The target was a nitroreductase family deazaflavin-dependent oxidoreductase from Micromonosporaceae.

Target sequence: MPIRRFVEYLGHQGWFARMNRSVLPPLDKAMTKVTGGRLIALGIVPALMLTTTGKKSGLPRNQPLAYIPDGENMVLIGSNWGGKKHPGWSYNLIANPKATARVKGKTYPVTARLLEGAERAEKWQKALAIWPAYATYQKRCAPRQIRLFLLTKD

Starting nanobody, numbered sequentially along the chain: QVQLQESGGGLVQAGGSLRLSCAASGSTSGIYNMGWYRQAPGKLRELVAAISRSGITFYADSVKGRFTISRDNAKNTVYLQMNSLKAEDTAVYYCNAVQYVNDDFKLYWGQGTQVTVSS

Backbone model:
Amino acid sequence: MPIRRFVEYLGHQGWFARMNRSVLPPLDKAMTKVTGGRLIALGIVPALMLTTTGKKSGLPRNQPLAYIPDGENMVLIGSNWGGKKHPGWSYNLIANPKATARVKGKTYPVTARLLEGAERAEKWQKALAIWPAYATYQKRCAPRQIRLFLLTKD
Amino acid sequence: QVQLQESGGGLVQAGGSLRLSCAASGSTSGIYNMGWYRQAPGKLRELVAAISRSGITFYADSVKGRFTISRDNAKNTVYLQMNSLKAEDTAVYYCNAVQYVNDDFKLYWGQGTQVTVSS
Repeated sequence: MPIRRFVEYLGHQGWFARMNRSVLPPLDKAMTKVTGGRLIALGIVPALMLTTTGKKSGLPRNQPLAYIPDGENMVLIGSNWGGKKHPGWSYNLIANPKATARVKGKTYPVTARLLEGAERAEKWQKALAIWPAYATYQKRCAPRQIRLFLLTKD
Repeated sequence: QVQLQESGGGLVQAGGSLRLSCAASGSTSGIYNMGWYRQAPGKLRELVAAISRSGITFYADSVKGRFTISRDNAKNTVYLQMNSLKAEDTAVYYCNAVQYVNDDFKLYWGQGTQVTVSS
């Protein structure tokens, strides 16, 4: 591995970790801007870099996402800030549940499972307790139900 | 560990008021969100109101203008003032607290307090 690519890799990890740490203390002020405050919401929960397989293209698609820790697993929430359409990565995971997640500097192969029924309800309540604005997003995006996925490490 | 103790529930006539209280005790460092959920028989538990450590509030649409959440950080206590109560407010009300420690979120729930609104 070229040293230059390794240094760039570390740099990307550093800014994301620093952003999350720097925004967590001002959480209360971030809540006043809950609508439209995308970066503020990322500061409330841990974040990962998700790589999915594009549903149409078959190509890797990378995006940073907030997640909720769930033991050794992670819960992803497809709120799209209350937008009317599901986020694209959620369609990719339904089409191909195999993905990779970069979490705290380590990359893991993961399998995504769409949560339904009582299991979804339980994780949704945890999400609401952490970030009540998810209730606003659900109302804004009705009638679609916000998708929740459980990521398990392979 | 954090323990949550609710109080203030009971029977009240429609149009009346109740004030719920919930005190957190134990290892309370790192509690940032507190709130109230409710569950009627045969229904899913729903968020009623939440309040951050700095006093930022959230309310379900069904209770806006009638309920007020408040918090005393020195006492680790959250309150729910419920005014203009309706029959549909009848439920078990659960206190909730969210603790952020060691890069993880831990949720705590009280045992619940019954609120019954008679017509």

All structures and binding outcomes here came from computation, and none was measured.

## Variant 1: F105W

With F105W in CDR3, binding was predicted to be weaker than in the reference, the best design so far and at this point the starting nanobody. F105 had packed against target P46, P69 and I130. Tryptophan kept P69 and I130 and formed a backbone hydrogen bond to target K126, but lost P46, while binder D61 stopped packing against target K139. The larger ring may have fitted this nonpolar patch less well, and F105 was retained.

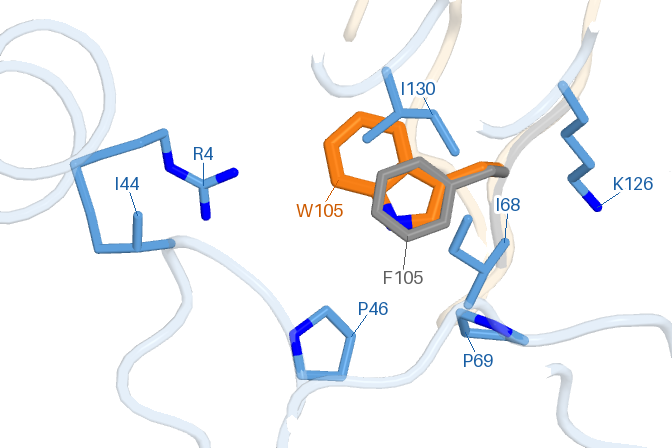
F105W near target P46, P69, K126 and I130, with the old binder overlaid on the new pose, the old side chain gray, the new one orange and target residues blue. In every panel, a dashed line is a polar contact in that particular model; the description keeps to bonds found in a majority of the models.

## Variant 2: N33V

The predicted change in binding for N33V, in CDR1, was a large decrease. N33 had hydrogen-bonded to the backbone of target A129 and I130, and with valine the binder had no reliable placement. A valine side chain cannot make hydrogen bonds, so the loss probably removed a polar anchor. N33 was kept.

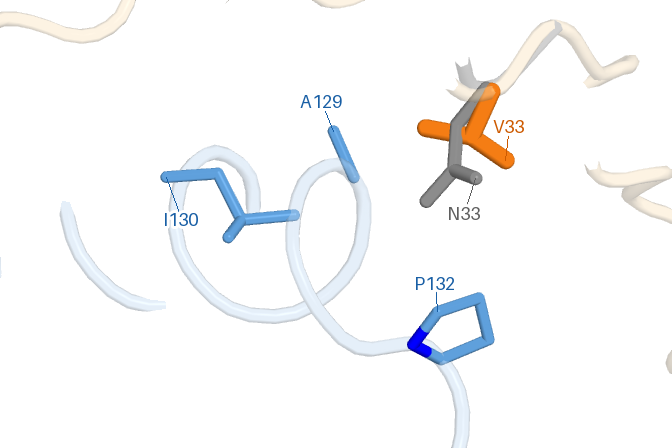
N33V laid onto the earlier pose, beside target A129, I130 and P132.

## Variant 3: F58V/V98L

Compared with the reference, the binder carrying F58V/V98L showed a large loss of predicted affinity. F58 in CDR2 had rested against target P132 and A135, and V98 in CDR3 against target A129. The variant gave no dependable model of the complex. Removing an aromatic face or crowding A129 could each have hurt, but the pair did not separate these effects. Neither mutation was kept.

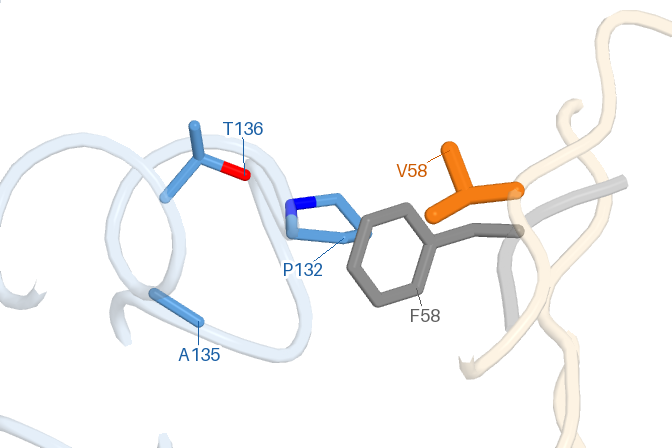
F58V beside target P132, A135 and T136.

## Variant 4: S54F

With S54F in CDR2, the binder was expected to hold the target about as before. Serine had made no lasting contact, and phenylalanine only grazed target N20. The pose shifted, bringing binder D103 against target K104 and binder W109 against target Q125, with no net benefit. The new ring apparently found too little surface to cover, and the reference was unchanged.

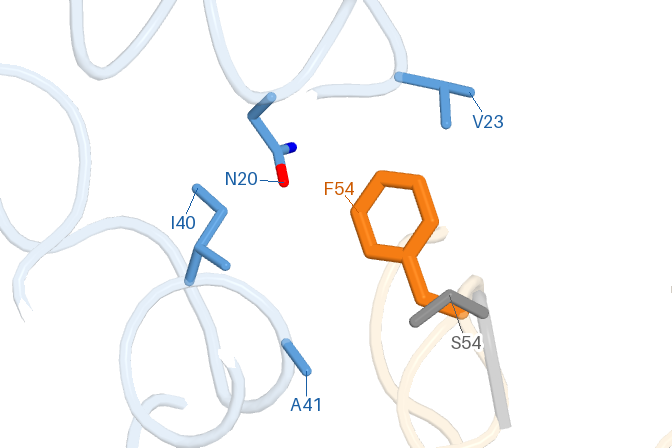
S54F near target N20, V23, I40 and A41, with the old binder overlaid on the new pose.

## Variant 5: V98M

In the V98M variant, modelled binding was much weaker than in the reference. The compact CDR3 valine had packed against target A129, whereas methionine left the binder without a credible pose. Together with the earlier variant containing V98L, this suggested little room for a longer side chain against the target helix, even a hydrophobic one. V98 stayed.

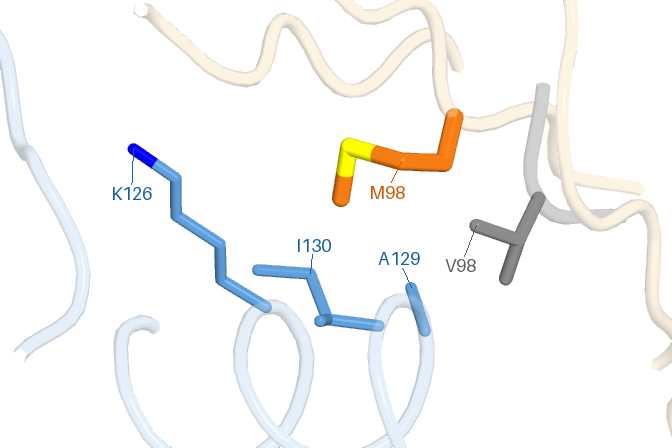
V98M beside target K126, A129 and I130.

## Variant 6: A50V

For A50V, in CDR2, the prediction was essentially no change in binding. Alanine and valine both packed against target P132. The site seemed to accommodate the extra methyl groups, but they reached no new partner, and the mutation was not carried forward.

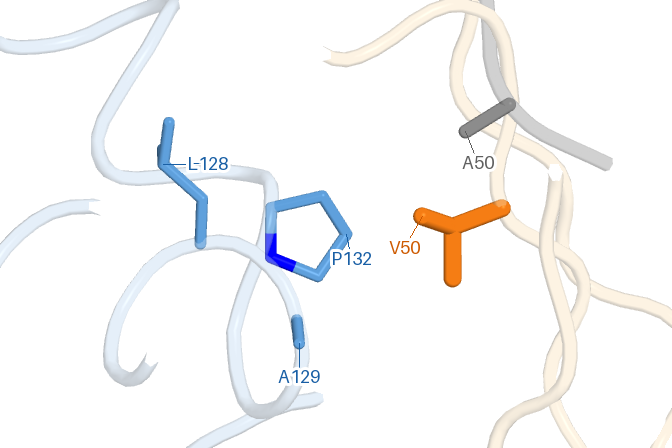
A50V beside target L128, A129 and P132.

## Variant 7: D104L

Relative to the reference, the binder carrying D104L in CDR3 showed a steep drop in computed affinity. Aspartate had only brushed target P69, yet with leucine no trustworthy pose emerged. So light a contact did not explain the loss. Aspartate may have supported the shape of the loop or supplied a useful negative charge, and it was retained.

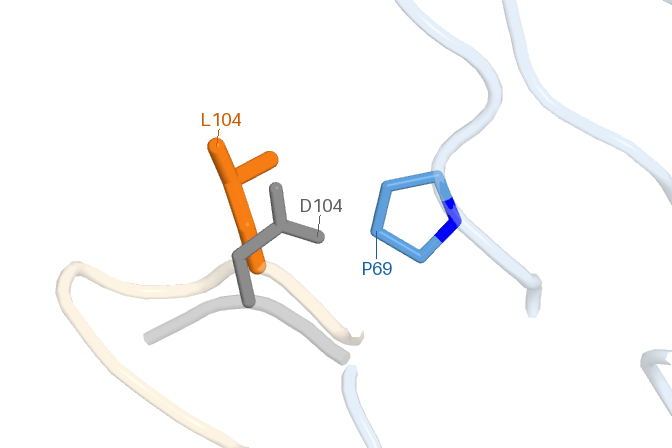
D104L beside target P69.

## Variant 8: Y32K/N96T

Once Y32K/N96T was introduced, the binder was predicted to bind more tightly. In CDR1, Y32 had hydrogen-bonded to the backbone of target I130, and in CDR3, N96 had lightly touched target A129. Neither replacement made a persistent contact in this model, but the pose shifted. Framework Y37 now packed against target Q125 and hydrogen-bonded to its backbone, and the backbone of binder F105 bonded to target K126. Binder D61 lost its packing against target K139.

The gain probably came from reseating the binder, and could not be assigned to either mutation alone. Both were carried forward in the new reference.

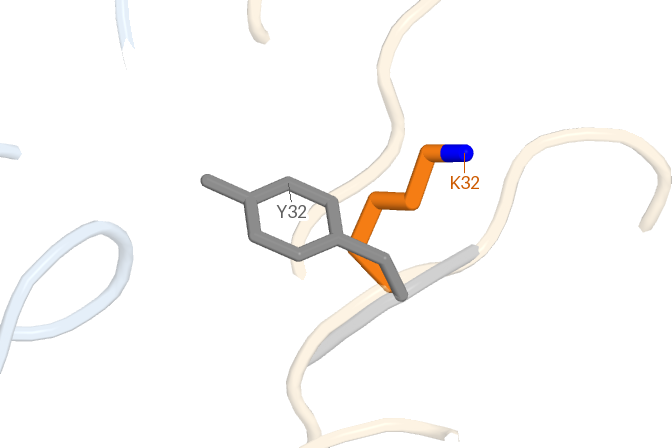
Y32K with the old binder overlaid on the new pose and no target residue close enough to draw.

## Variant 9: D104H

In the D104H variant, predicted binding was far weaker than in the reference. The CDR3 aspartate had lain loosely against target P69, D70, G71 and K126. Histidine instead packed against target I44, with the binder in a different pose. Since leucine had also been costly here, the small acidic residue seemed to help set the binding orientation despite its faint contacts. D104 stayed.

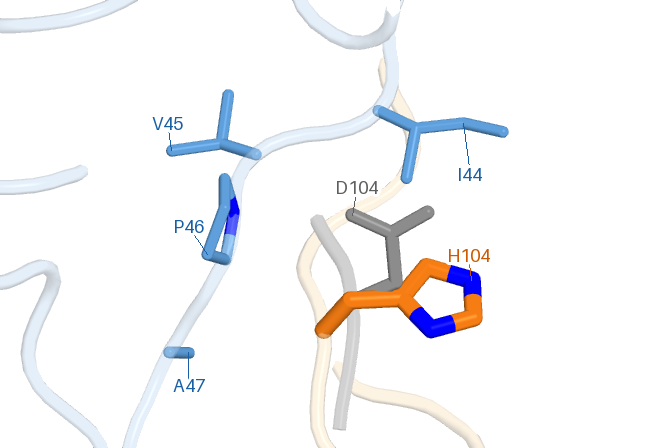
D104H near target I44, V45, P46 and A47, with the old binder overlaid on the new pose.

## Variant 10: N33Y/Y59R

The computed effect of N33Y/Y59R was a large decrease in binding, and the complex could not be modelled with confidence. N33 in CDR1 had supplied hydrogen bonds to the backbone of target A129 and I130, while Y59 in CDR2 had no regular partner. Tyrosine's hydroxyl sits much farther out than asparagine's amide and probably could not reproduce those bonds. That reading agreed with N33V, although a contribution from Y59R could not be excluded. Both mutations were dropped.

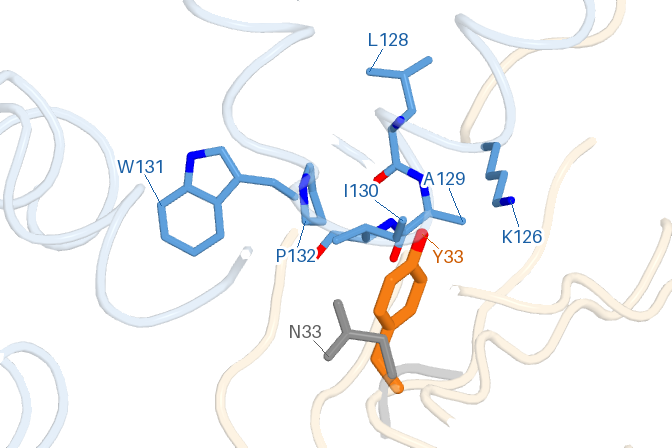
N33Y laid onto the earlier pose, beside target K126 and L128 through P132.

## Variant 11: S52F

Compared with the reference, the binder carrying S52F in CDR2 showed a gain in predicted affinity. Serine had made no sustained contact, whereas phenylalanine packed against target I44, W131 and P132. As the pose shifted, binder F58 gained packing against target W131 and A133, and binder D104 formed a salt bridge with target K126. Framework Y37 gave up its contacts with target Q125 and its hydrogen bond to target A129.

Covering this hydrophobic patch with an aromatic ring apparently outweighed the lost framework contacts. S52F joined the reference.

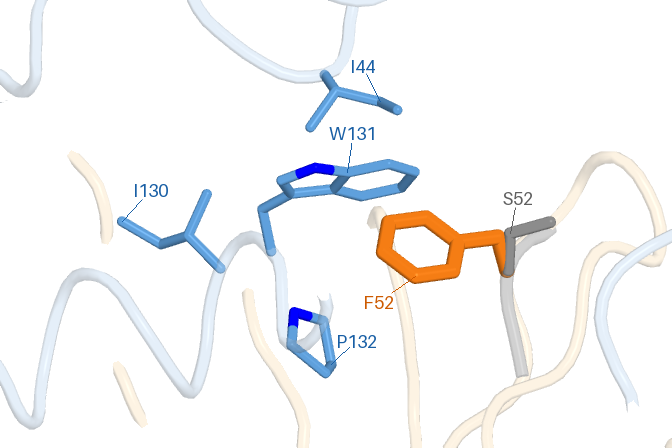
S52F against target I44, I130, W131 and P132, with the old binder overlaid on the new pose.

## Variant 12: L107F

With L107F in CDR3, the binder was expected to grip the target more tightly. Leucine had packed against target K126 and A129, and phenylalanine kept both while extending to I130. The pose shifted again, and target K126 lost its salt bridge with binder D104 and its hydrogen bond with the backbone of binder F105. Broader nonpolar coverage of the helix seemed to be worth more than these polar links. L107F was carried forward.

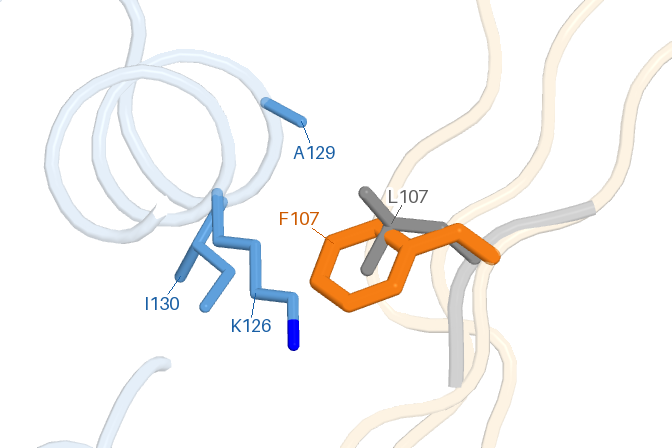
L107F against target K126, A129 and I130.

## Variant 13: F52W/D103N

In the F52W/D103N variant, modelled binding was weaker than in the reference. Tryptophan in CDR2 kept target W131 and P132 but lost I44. In CDR3, the salt bridge from D103 to target K104 became a hydrogen bond from neutral asparagine. Binder F58 also lost its packing against target W131 and A133, and binder Y100 against target P46. The bulkier ring may have disturbed the fit, the missing charge may have mattered, or both. Neither mutation was kept.

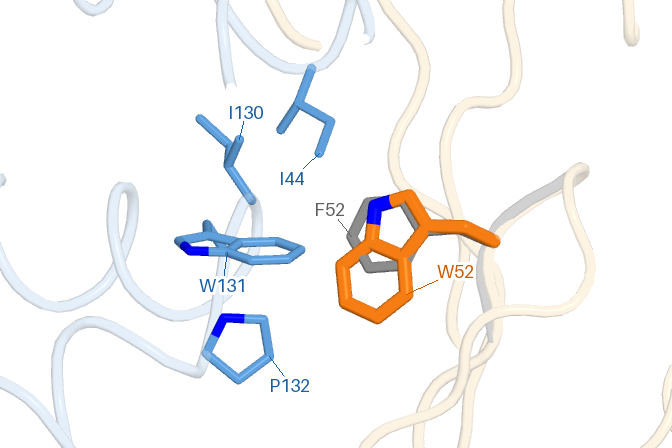
F52W near target I44, I130, W131 and P132, with the old binder overlaid on the new pose.

## Variant 14: F52L/S54L

The predicted change in binding for F52L/S54L, both in CDR2, was a decrease. L52 still packed against target I44 and W131 but no longer reached P132. L54 picked up target L42, where serine had had no stable partner. Like tryptophan, leucine at position 52 covered only part of the patch that phenylalanine spanned. This was a plausible cause, though S54L was not tested alone. The reference was unchanged.

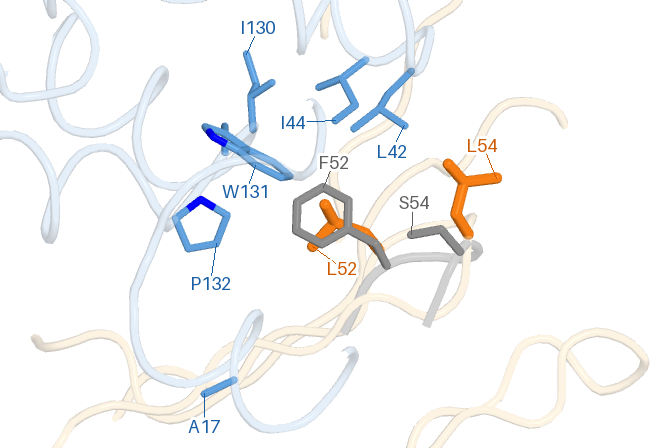
F52L/S54L near target L42, I44, W131 and P132.

## Variant 15: T28I

Against the reference, the binder carrying T28I in CDR1 showed little change in computed affinity. The pose shifted, but neither threonine nor isoleucine engaged the target consistently. The added hydrophobic surface presumably had nothing to pack against, and T28 was retained.

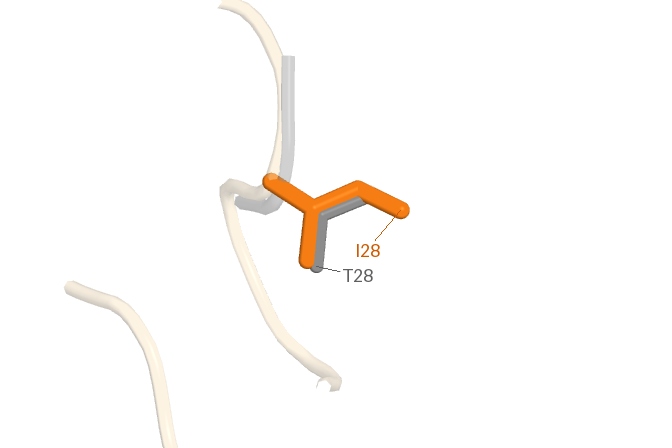
T28I with the old binder overlaid on the new pose and no target residue close enough to draw.

## Variant 16: K106N

With K106N in CDR3, the binder was predicted to bind much as before. Although position 106 lay between the interface residues F105 and F107, neither lysine nor asparagine made a lasting contact with the target. Its charge appeared to matter little, and K106 stayed.

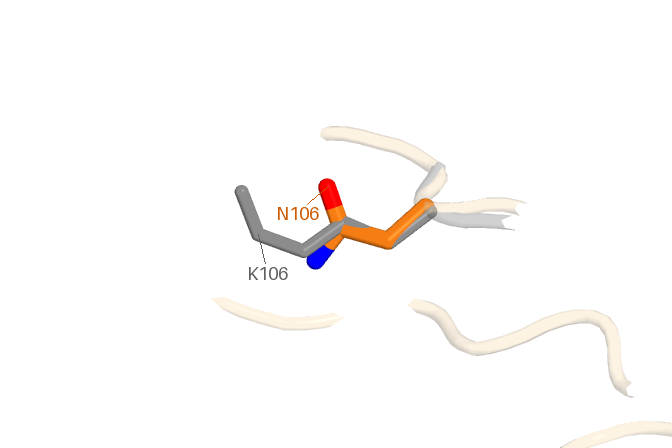
K106N, with no target residue close enough to draw.

## The final design and what the target favored

The best design was variant 12, carrying Y32K/S52F/N96T/L107F. It was predicted to bind far better than the starting nanobody, with a confidently modelled interface.

Final sequence: QVQLQESGGGLVQAGGSLRLSCAASGSTSGIKNMGWYRQAPGKLRELVAAIFRSGITFYADSVKGRFTISRDNAKNTVYLQMNSLKAEDTAVYYCTAVQYVNDDFKFYWGQGTQVTVSS

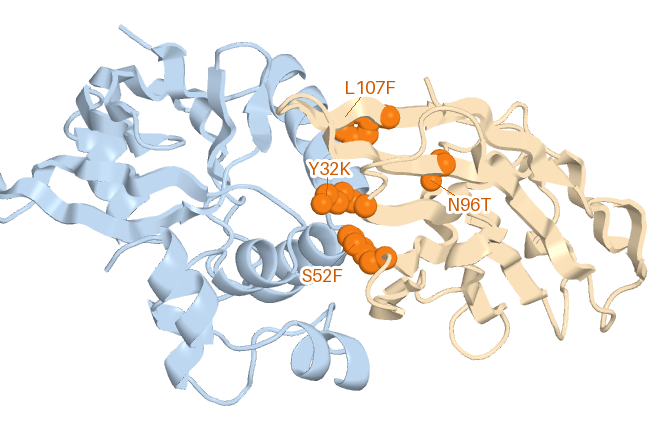
The whole final complex, with the target pale blue, the binder pale orange and the side chains that differ from the start as orange spheres.

The predictions favored nonpolar coverage of target K126 through A133 and the nearby I44 to P46 loop. In CDR2, F52 spanned target I44, W131 and P132, supported by F58 on W131, P132 and A133 and by framework L47 on P132. In CDR3, F107 covered target K126, A129 and I130, with the compact V98 also on A129 and I130. F105 lay against target V45, P46, I68, P69 and I130, and Y100 against P46 and P69. Phenylalanine was the best residue tried at binder positions 52, 105 and 107, although the larger and smaller alternatives at 52 came only in paired mutations.

Among polar residues, the predictions favored keeping binder N33 for its hydrogen bonds to the backbone of target A129 and I130, and D104, whose importance its contacts did not explain. The final model also had binder K32 hydrogen-bonded to the backbone of target G43, and salt bridges from binder D61 to target K139 and from binder D103 to target K104, though their individual value was not established.

The changes to avoid, on these predictions, were replacing binder N33 or D104, lengthening V98 and enlarging F105 to tryptophan. Single mutations at binder positions 28, 50, 54 and 106 made little difference. Added bulk was favored where a ring could reach more of the target's hydrophobic surface while keeping the packing already in place.